The target, an SMI1/KNR4 family protein from Campylobacter: MEWKYVKNTTIDRILEVEKQYNIKLPEDLKQCILSYNNGRPSYNIFDTQKTKNRTIKKLLSYNKEDKENIFTFANIIGEENKNCFPIAIDEFGNFICLQDNKIVLWLHETASVEFIANSFNEFLELLHK

The starting design, a 63-residue minibinder: MSAEEERREKEERIEYFERKVREAEERMRSGRNRERYARMEIHYKLMIIFLRAELREDAEEEQ

A model of the two together, with the target as the first chain:
């Protein structure tokens, strides 16, 4: 799988996000962020438990200077669903999130959640063309 | 996908989100679920802002 538009980040920036939002990110996610922060995966289609042909646009950036970043969107979701932490976004403004160490899709129009995977690496394995 | 196709897709998504903004504004005038529609409107406006920024960056790369 190829990643485009990567904007590198640092472990210190990831640790700052963990501290700011009082969350511990899984190691598989941190490794992906260190390699592909802000990246858009070439295989971007997945199914949830409920719905086929969902998409991922990109990983949210851990750099404050980047557009579509963690800091902008974590505050938006935190007001509606304190148990979801956003890690990626789709083209419709829905978020791929961590919830209870699982990967879920949070649908912003309904504030509902659809299960995707038990881990970030499992989520990546679901991605196809 | 070509750069022109990507630009066209971004423009179509901006139009989609602009329509969603107008729908949210209309729903807020009815008074029901106003807080929710206000949050959705803000969310859609952010999507438009970011897509327009992407289009500006694409245009600068063509120079």
């Amino acid at each position: 799988m190829e990643w485009k538009y990567v904007k590198n980040t640092t472990i210190d920036r990831i640790l700052e996000v963990e501290k700011q939002y009082n969350i511990k990110l899984p190691e598989d996610l941190k490794q992906c962020i260190l390699s592909y922060n802000n990246g858009r995966p070439s295989y971007n289609i997945f199914d949830t438990q409920k719905t086929k042909n969902r998409t991922i646009k990109k990983l949210l950036s851990y750099n404050k200077e980047d557009k579509e970043n963690i800091f902008t969107f974590a505050n938006i979701i935190g007001e509606e669903n304190k148990n979801c932490f956003p890690i990626a976004i789709d083209e419709f403004g829905n978020f791929i999130c961590l919830q209870d160490n699982k990967i879920v899709l949070w649908l912003h129009e309904t504030a509902s959640v659809e299960f995707i995977a038990n881990s970030f690496n499992e989520f990546l394995e679901l991605l196809h063309k | 996908m070509s750069a022109e196709e990507e630009r066209r897709e971004k423009e179509e998504r901006i139009e989609y989100f602009e329509r969603k903004v107008r729908e949210a504004e209309e729903r807020m005038r009815s008074g029901r679920n106003r807080e929710r529609y206000a949050r959705m409107e803000i969310h859609y406006k952010l999507m438009i802002i970011f897509l327009r920024a992407e289009l500006r960056e694409d245009a600068e790369e063509e120079q």

The site includes a nonpolar patch formed by target Phe73, Ile76, Ile89, Gly93 and Phe95. On one side lie the target's loop residues Glu91, Phe92, His108 and Glu109, and on another a charged group made up of its Arg40, Lys57, Lys67 and Glu68. The binder meets this surface with two helices. All structures and outcomes here are computed, and no statement about binding has been tested by experiment. Each variant is built on the incumbent, the best design so far, and judged against it. Every substitution is in the binder.

The first variant has isoleucine in place of Glu6 and tyrosine in place of His43, and it is level with the incumbent by the score. Position 6, in the first helix, only grazes the target before the change and has no steady contact after it. His43, in the second helix, lies against target Gly93, Phe95 and His108 and hydrogen bonds to His108 and the Gly93 backbone. Tyrosine keeps the backbone bond and reaches target Phe73, but gives up the bond to His108. The starting design stays.

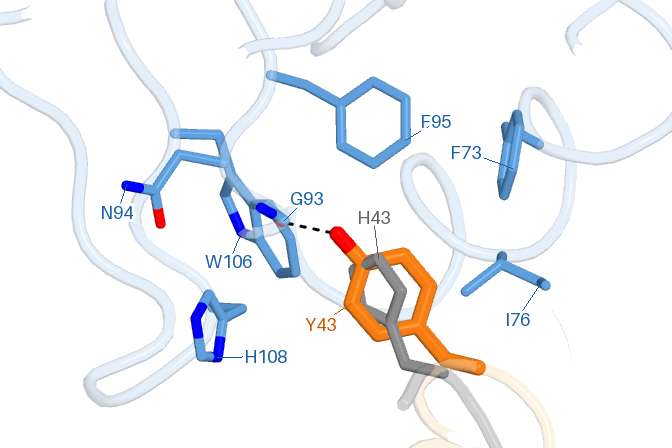
Tyrosine (orange) in place of His43 (gray), with target residues in blue, including Phe73, Gly93, Phe95 and His108. The close-ups each come from a single predicted structure, whose polar contacts are dashed; some don't hold up in repeat predictions, and the text doesn't count them.

Methionine in place of Phe17, together with leucine in place of Glu57, is predicted to diminish binding greatly. In the incumbent, Phe17 of the first helix rests against target Phe92, and Glu57 of the second forms a salt bridge with target Lys67. The variant cannot be placed reliably on the target, so we cannot tell which loss matters more.

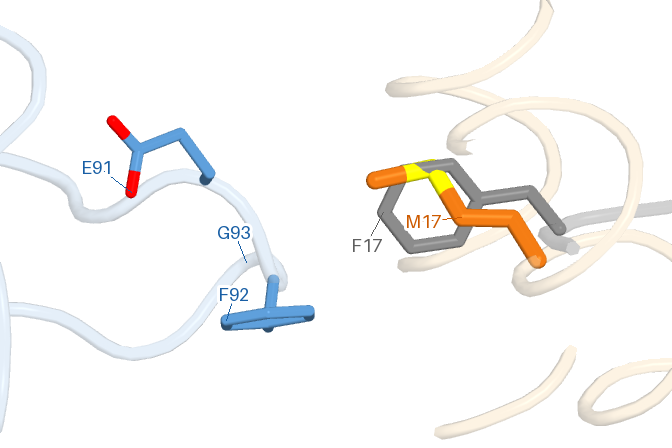
Methionine in place of Phe17, shown with target Glu91, Phe92 and Gly93.

Tyrosine in place of His43 returns, now with methionine in place of Glu6, and the pair is predicted to be harmless. Met6 finds no lasting partner. Tyr43 touches target Ile76 as well as Phe73, while binder Arg36 loses its bonds to the backbone of target Glu109 and Thr110, as it does in the first variant. Gains and losses may simply cancel.

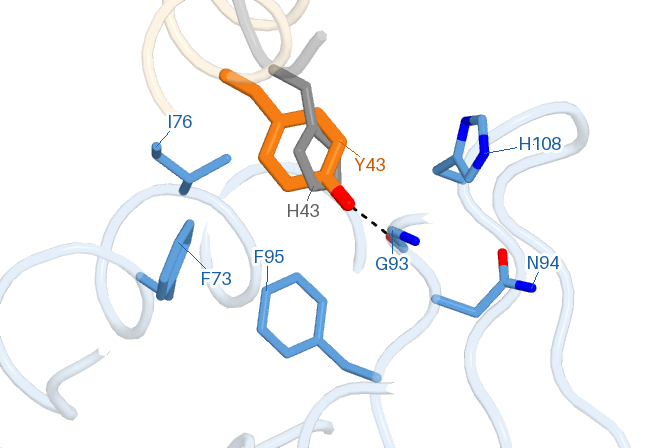
Tyrosine in place of His43, among target Phe73, Ile76, Gly93, Phe95 and His108.

With proline in place of Lys20 and lysine in place of Tyr44, the design is far inferior by the score. Both original residues engage target Glu109, Lys20 through a salt bridge and Tyr44 through a hydrogen bond, and the tyrosine ring also lies on target His108. No dependable complex is predicted. Proline lacks the backbone NH that a helix needs, and lysine lacks a flat ring, so either could be responsible.

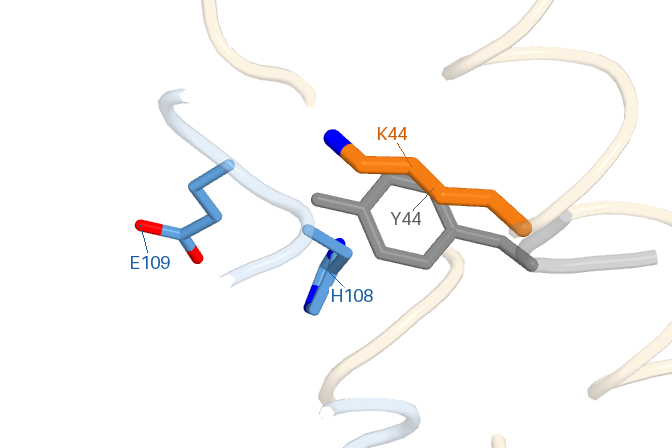
Lysine in place of Tyr44, beside target His108 and Glu109.

Next come glutamine in place of Ala53 and aspartate in place of Glu54, which leave the score essentially unchanged. Gln53 touches target Lys67 just as alanine does. Glu54 forms salt bridges to target Arg40 and Lys57 while sitting near the like charge of target Glu68. The shorter aspartate keeps only the Arg40 bridge but also escapes that repulsion, apparently an even trade.

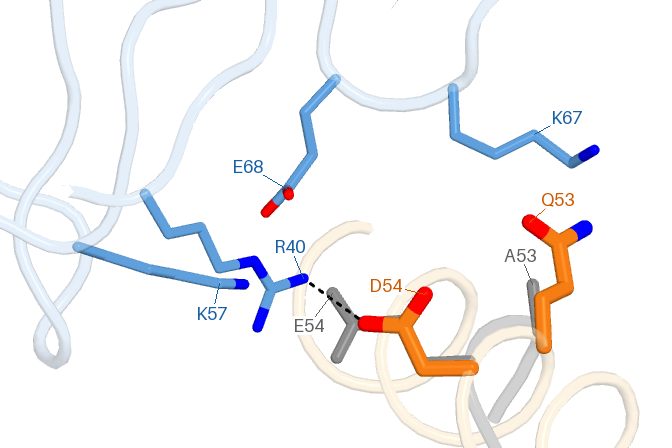
Aspartate in place of Glu54 and glutamine in place of Ala53, with target Arg40, Lys57, Lys67 and Glu68.

Lysine in place of Met47 and lysine in place of Glu54 are together predicted to be very harmful. Met47, midway along the second helix, lies on target Ile89 and Gly93, where a charge would be costly to bury. Lys54 would face the positive Arg40 and Lys57 of the target. Both explanations are inferences, because the variant settles into no trustworthy binding position.

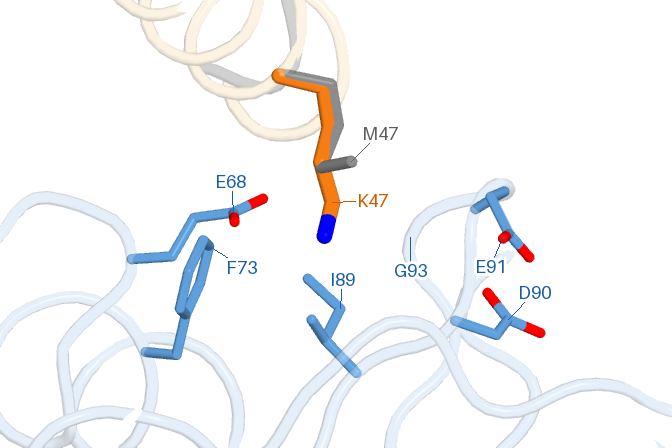
Lysine in place of Met47, laid onto the earlier design's pose near target Phe73, Ile89 and Gly93.

A variant with isoleucine in place of Phe17 and phenylalanine in place of Leu51 is inferior by the score. Phe51 leans on target Lys57, which leucine hardly reaches. Ile17, however, does not hold the contact with target Phe92, and binder Met47 shifts from target Ile89 toward Phe92. The lost ring at position 17 is a plausible cause, though it is not tested alone.

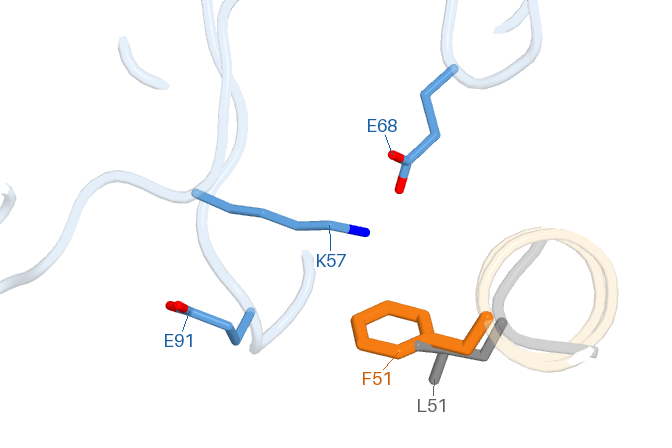
Phenylalanine in place of Leu51, near target Lys57, Glu68 and Glu91.

Leucine in place of Glu6 with aspartate in place of Leu51 is predicted to neither boost nor diminish binding. Leu6 stays clear of the target, and Asp51 gains a salt bridge to target Lys57. A new ion pair need not pay, perhaps because both charges are already well served by water.

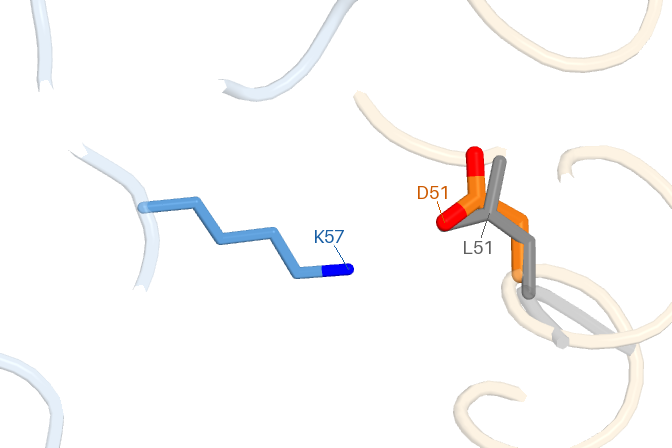
Aspartate in place of Leu51, with target Lys57.

Now take glutamine in place of Arg39 and glutamine in place of Glu54. The prediction is diminished binding. Position 39, in the second helix, only brushes target Glu80 in either form. Gln54 loses the bridges to target Arg40 and Lys57 and touches target Lys67 instead. The whole binder shifts, drawing its Met47 off target Ile89 and Gly93. Since aspartate is tolerated at position 54, a negative charge there may help hold the binder in register.

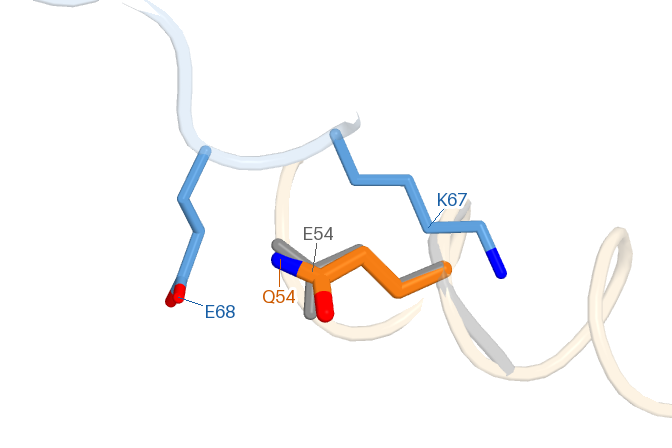
Glutamine in place of Glu54, near target Lys67 and Glu68, with the old binder laid onto the new pose.

Leucine in place of Phe17 and tryptophan in place of Phe50 prove harmful in the prediction. Leu17, like isoleucine, fails to keep hold of target Phe92. Phe50 spans target Lys67, Glu68, Thr72 and Phe73, whereas the bulkier tryptophan retains only Lys67 and Glu68. Both positions lose packing, so the cost cannot be assigned to one. The starting design remains the incumbent.

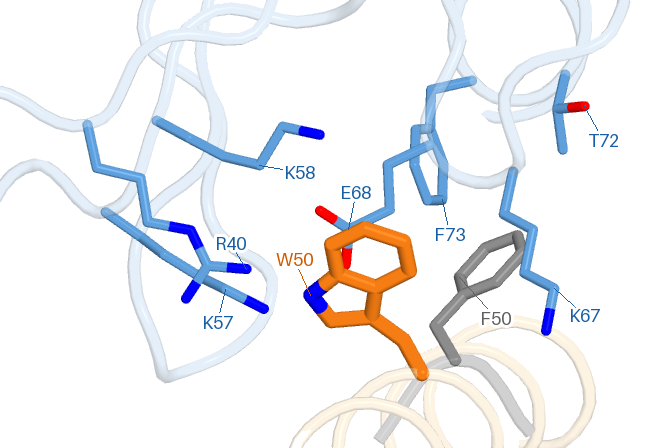
Tryptophan in place of Phe50, with target Lys67, Glu68, Thr72 and Phe73.

The next variant carries leucine in place of Met40 and phenylalanine in place of His43, and it is far superior by the score. Met40 lies against target Glu109, while leucine lightly touches target Ile76, Trp106 and His108. Phe43 gives up the histidine's hydrogen bonds and nestles among target Phe73, Ile76, Ile89, Gly93 and Phe95. Binder Phe17 now reaches target Gly93 too.

A wholly nonpolar ring plausibly suits this patch better than histidine or tyrosine, whose polar groups must shed water to enter. The tyrosine variants lack Leu40, however, so the credit belongs to the pair. Both substitutions are carried forward in the new incumbent.

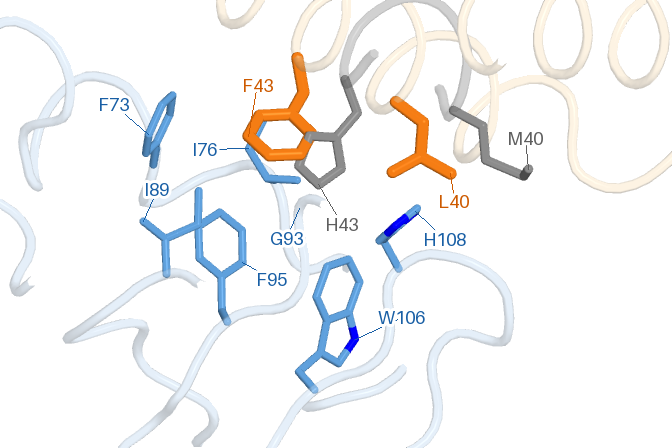
Phenylalanine in place of His43 and leucine in place of Met40, with target Phe73, Ile76, Ile89, Gly93, Phe95, Trp106 and His108.

Isoleucine in place of Arg13 and isoleucine in place of Ala53 are predicted to boost binding. The partners stay the same: target Glu91 and Phe92 for position 13, in the first helix, and target Lys67 for position 53. Binder Tyr16 exchanges a hydrogen bond to the backbone of target Phe92 for one to Glu109, and settles against target His108. A compact nonpolar side chain may suit the Phe92 ring better than arginine does, but the contacts do not clearly explain the gain. This variant becomes the incumbent.

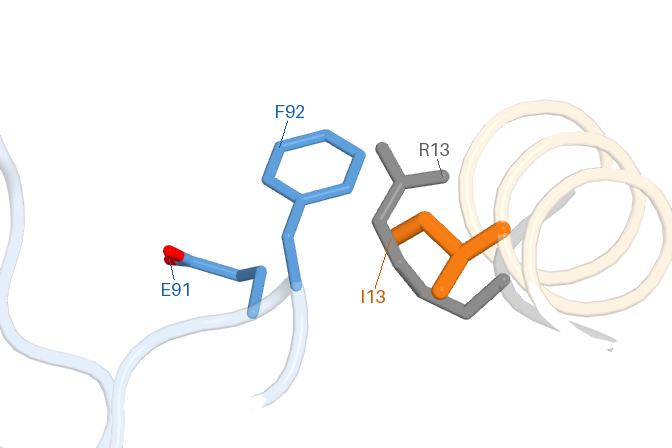
Isoleucine in place of Arg13, beside target Glu91 and Phe92.

Proline in place of Arg34 with aspartate in place of Ile53 scores about the same as this incumbent. Position 34, early in the second helix, has no steady target contact in either form. Asp53 still touches target Lys67 and adds a salt bridge to it, with no net return.

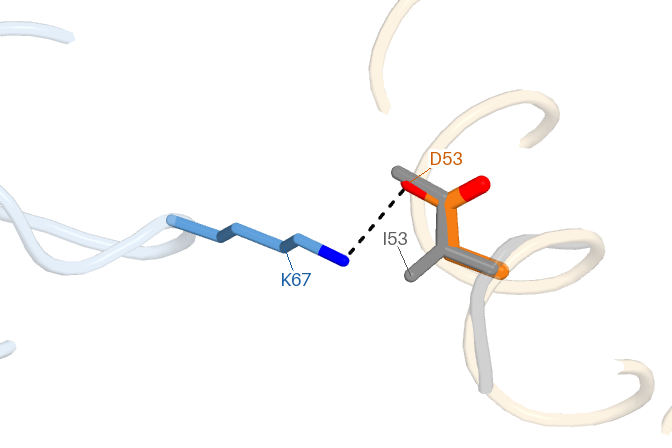
Aspartate in place of Ile53, next to target Lys67.

For lysine in place of Arg7 and methionine in place of Lys20, the predicted effect is harmless. Position 7 stays out of contact. Met20 loses the salt bridge to target Glu109 but lies across both that residue and target His108. The charge at position 20 therefore looks dispensable when packing replaces it.

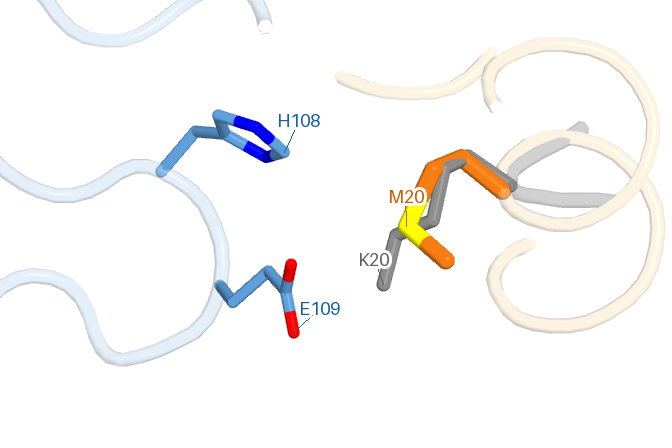
Methionine in place of Lys20, with target His108 and Glu109.

Alanine in place of Ser30, combined with aspartate in place of Ile53, is neither superior nor inferior by the score. Position 30 does not engage the target. Asp53 again pairs with target Lys67, while binder Ile13 slips off target Phe92. Two level results without Ile53 hint that Ile13 supplies more of the earlier gain, though the new bridge could be compensating.

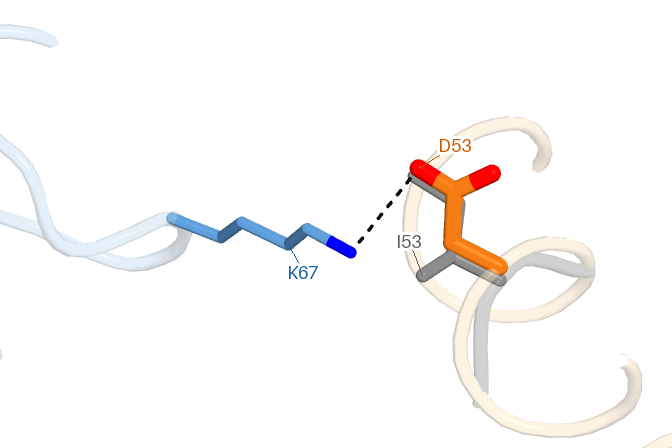
Target Lys67 with aspartate in place of Ile53.

Glutamine in place of Glu18 and asparagine in place of Phe50 leave predicted binding much as it is. Position 18 has no steady partner. Asn50 keeps contact with target Lys67 but loses Glu68 and Phe73, and binder Glu54 regains its bridge to target Lys57. In this incumbent, the ring at position 50 seems less necessary than its contacts suggest.

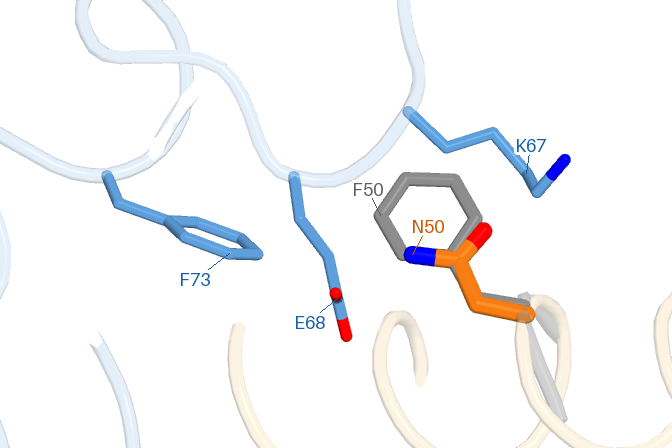
Asparagine in place of Phe50, with target Lys67, Glu68 and Phe73.

Combining methionine in place of Lys20 with asparagine in place of Phe50 is also predicted to be harmless. Met20 again covers target His108 and Glu109, and Asn50 touches only target Lys67. Binder Met47 reaches target Glu68 and binder Glu54 bridges to target Lys57, so neighbours may make up for the missing ring.

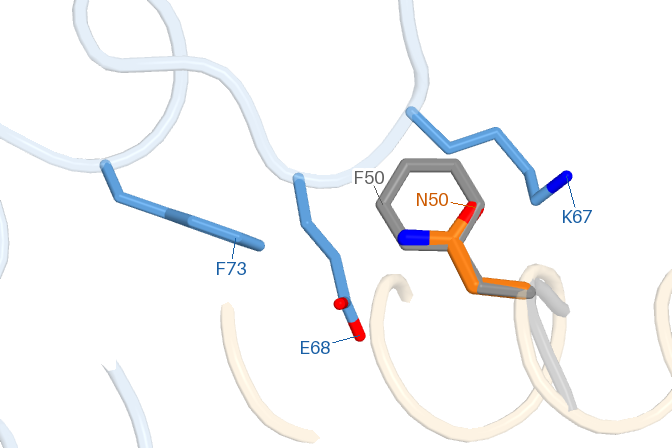
Asparagine in place of Phe50, near target Lys67, Glu68 and Phe73.

Histidine in place of Arg39 with glutamine in place of Glu57 is inferior by the score. Arg39, marginal in the starting design, now forms a salt bridge with target Glu80 and hydrogen bonds to the backbone of target Asn75 and Ile76. The shorter, mostly uncharged histidine exchanges all this for contact and a hydrogen bond with target Glu79. Position 57 only skims target Lys67 either way, which makes the arginine the likelier loss.

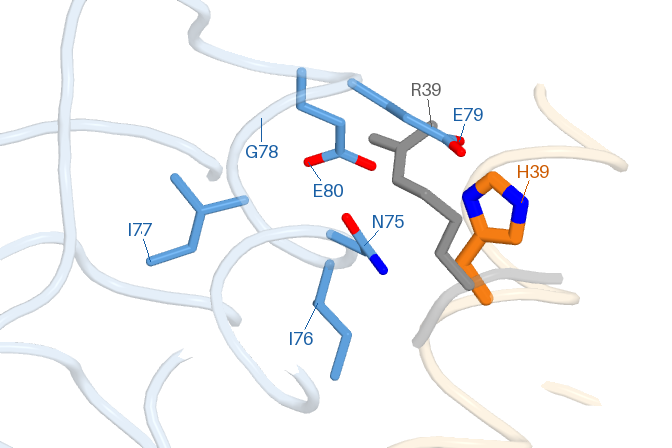
Histidine in place of Arg39, with target Asn75, Ile76, Glu79 and Glu80.

Arginine in place of Tyr44 with tyrosine in place of Glu57 is predicted to diminish binding sharply. Tyr44 lies on target His108 and hydrogen bonds to it, whereas Glu57 has little contact to lose. The variant yields no reliable complex. Recalling the lysine variant, we may suspect that a flexible positive side chain cannot do the tyrosine's job, although neither is tested alone.

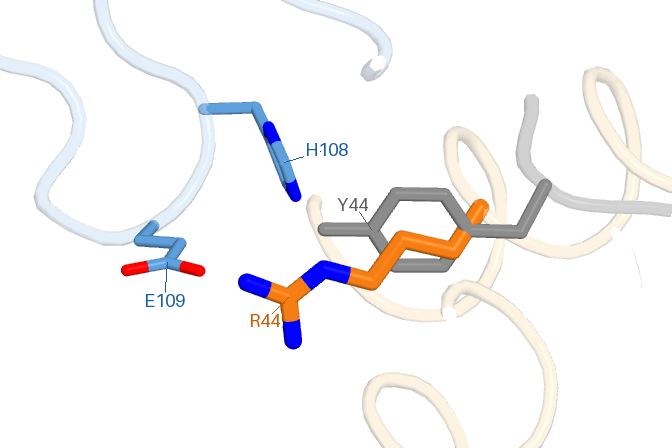
Arginine in place of Tyr44, near target His108 and Glu109.

The best design overall has isoleucine in place of Arg13, leucine in place of Met40, phenylalanine in place of His43 and isoleucine in place of Ala53. It is far superior to the start by the score, and its interface is predicted with confidence.

Its sequence: MSAEEERREKEEIIEYFERKVREAEERMRSGRNRERYARLEIFYKLMIIFLRIELREDAEEEQ

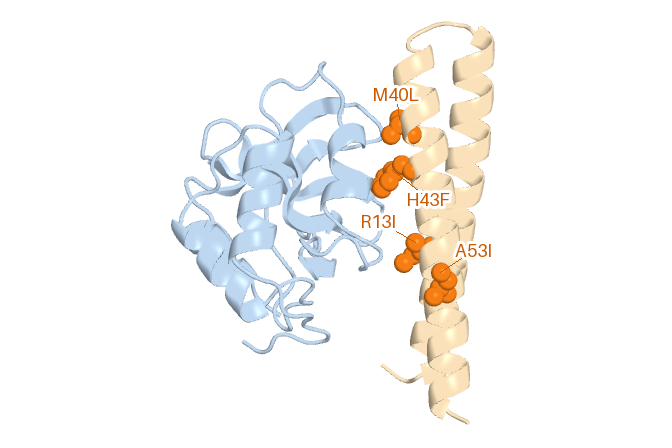
The final complex, with the target in pale blue, the binder in pale orange and the side chains that differ from the start as orange spheres.

What does this target want? The predictions favor a nonpolar centre, with binder Phe43, accompanied by Leu40, on the patch around target Phe73, Ile89 and Phe95, and Met47 beside it. They favor Ile13 and the aromatic Phe17 against target Phe92, and tyrosines at 16 and 44 against target His108. At the edges, they favor arginine at 39 for target Glu80 and the nearby backbone, and an acid at 54 for target Arg40. Binder positions 20, 50 and 53 allow some latitude, and added salt bridges from 51 or 53 bring no predicted gain.

The changes to avoid, all inferred from paired substitutions, are an aliphatic side chain at 17, proline at 20, loss of the arginine at 39, a positive charge at 44 or 47, and loss of the acid at 54. Tryptophan at 50 and replacements of Glu57 also appear only in inferior variants, though their partner substitutions may account for that.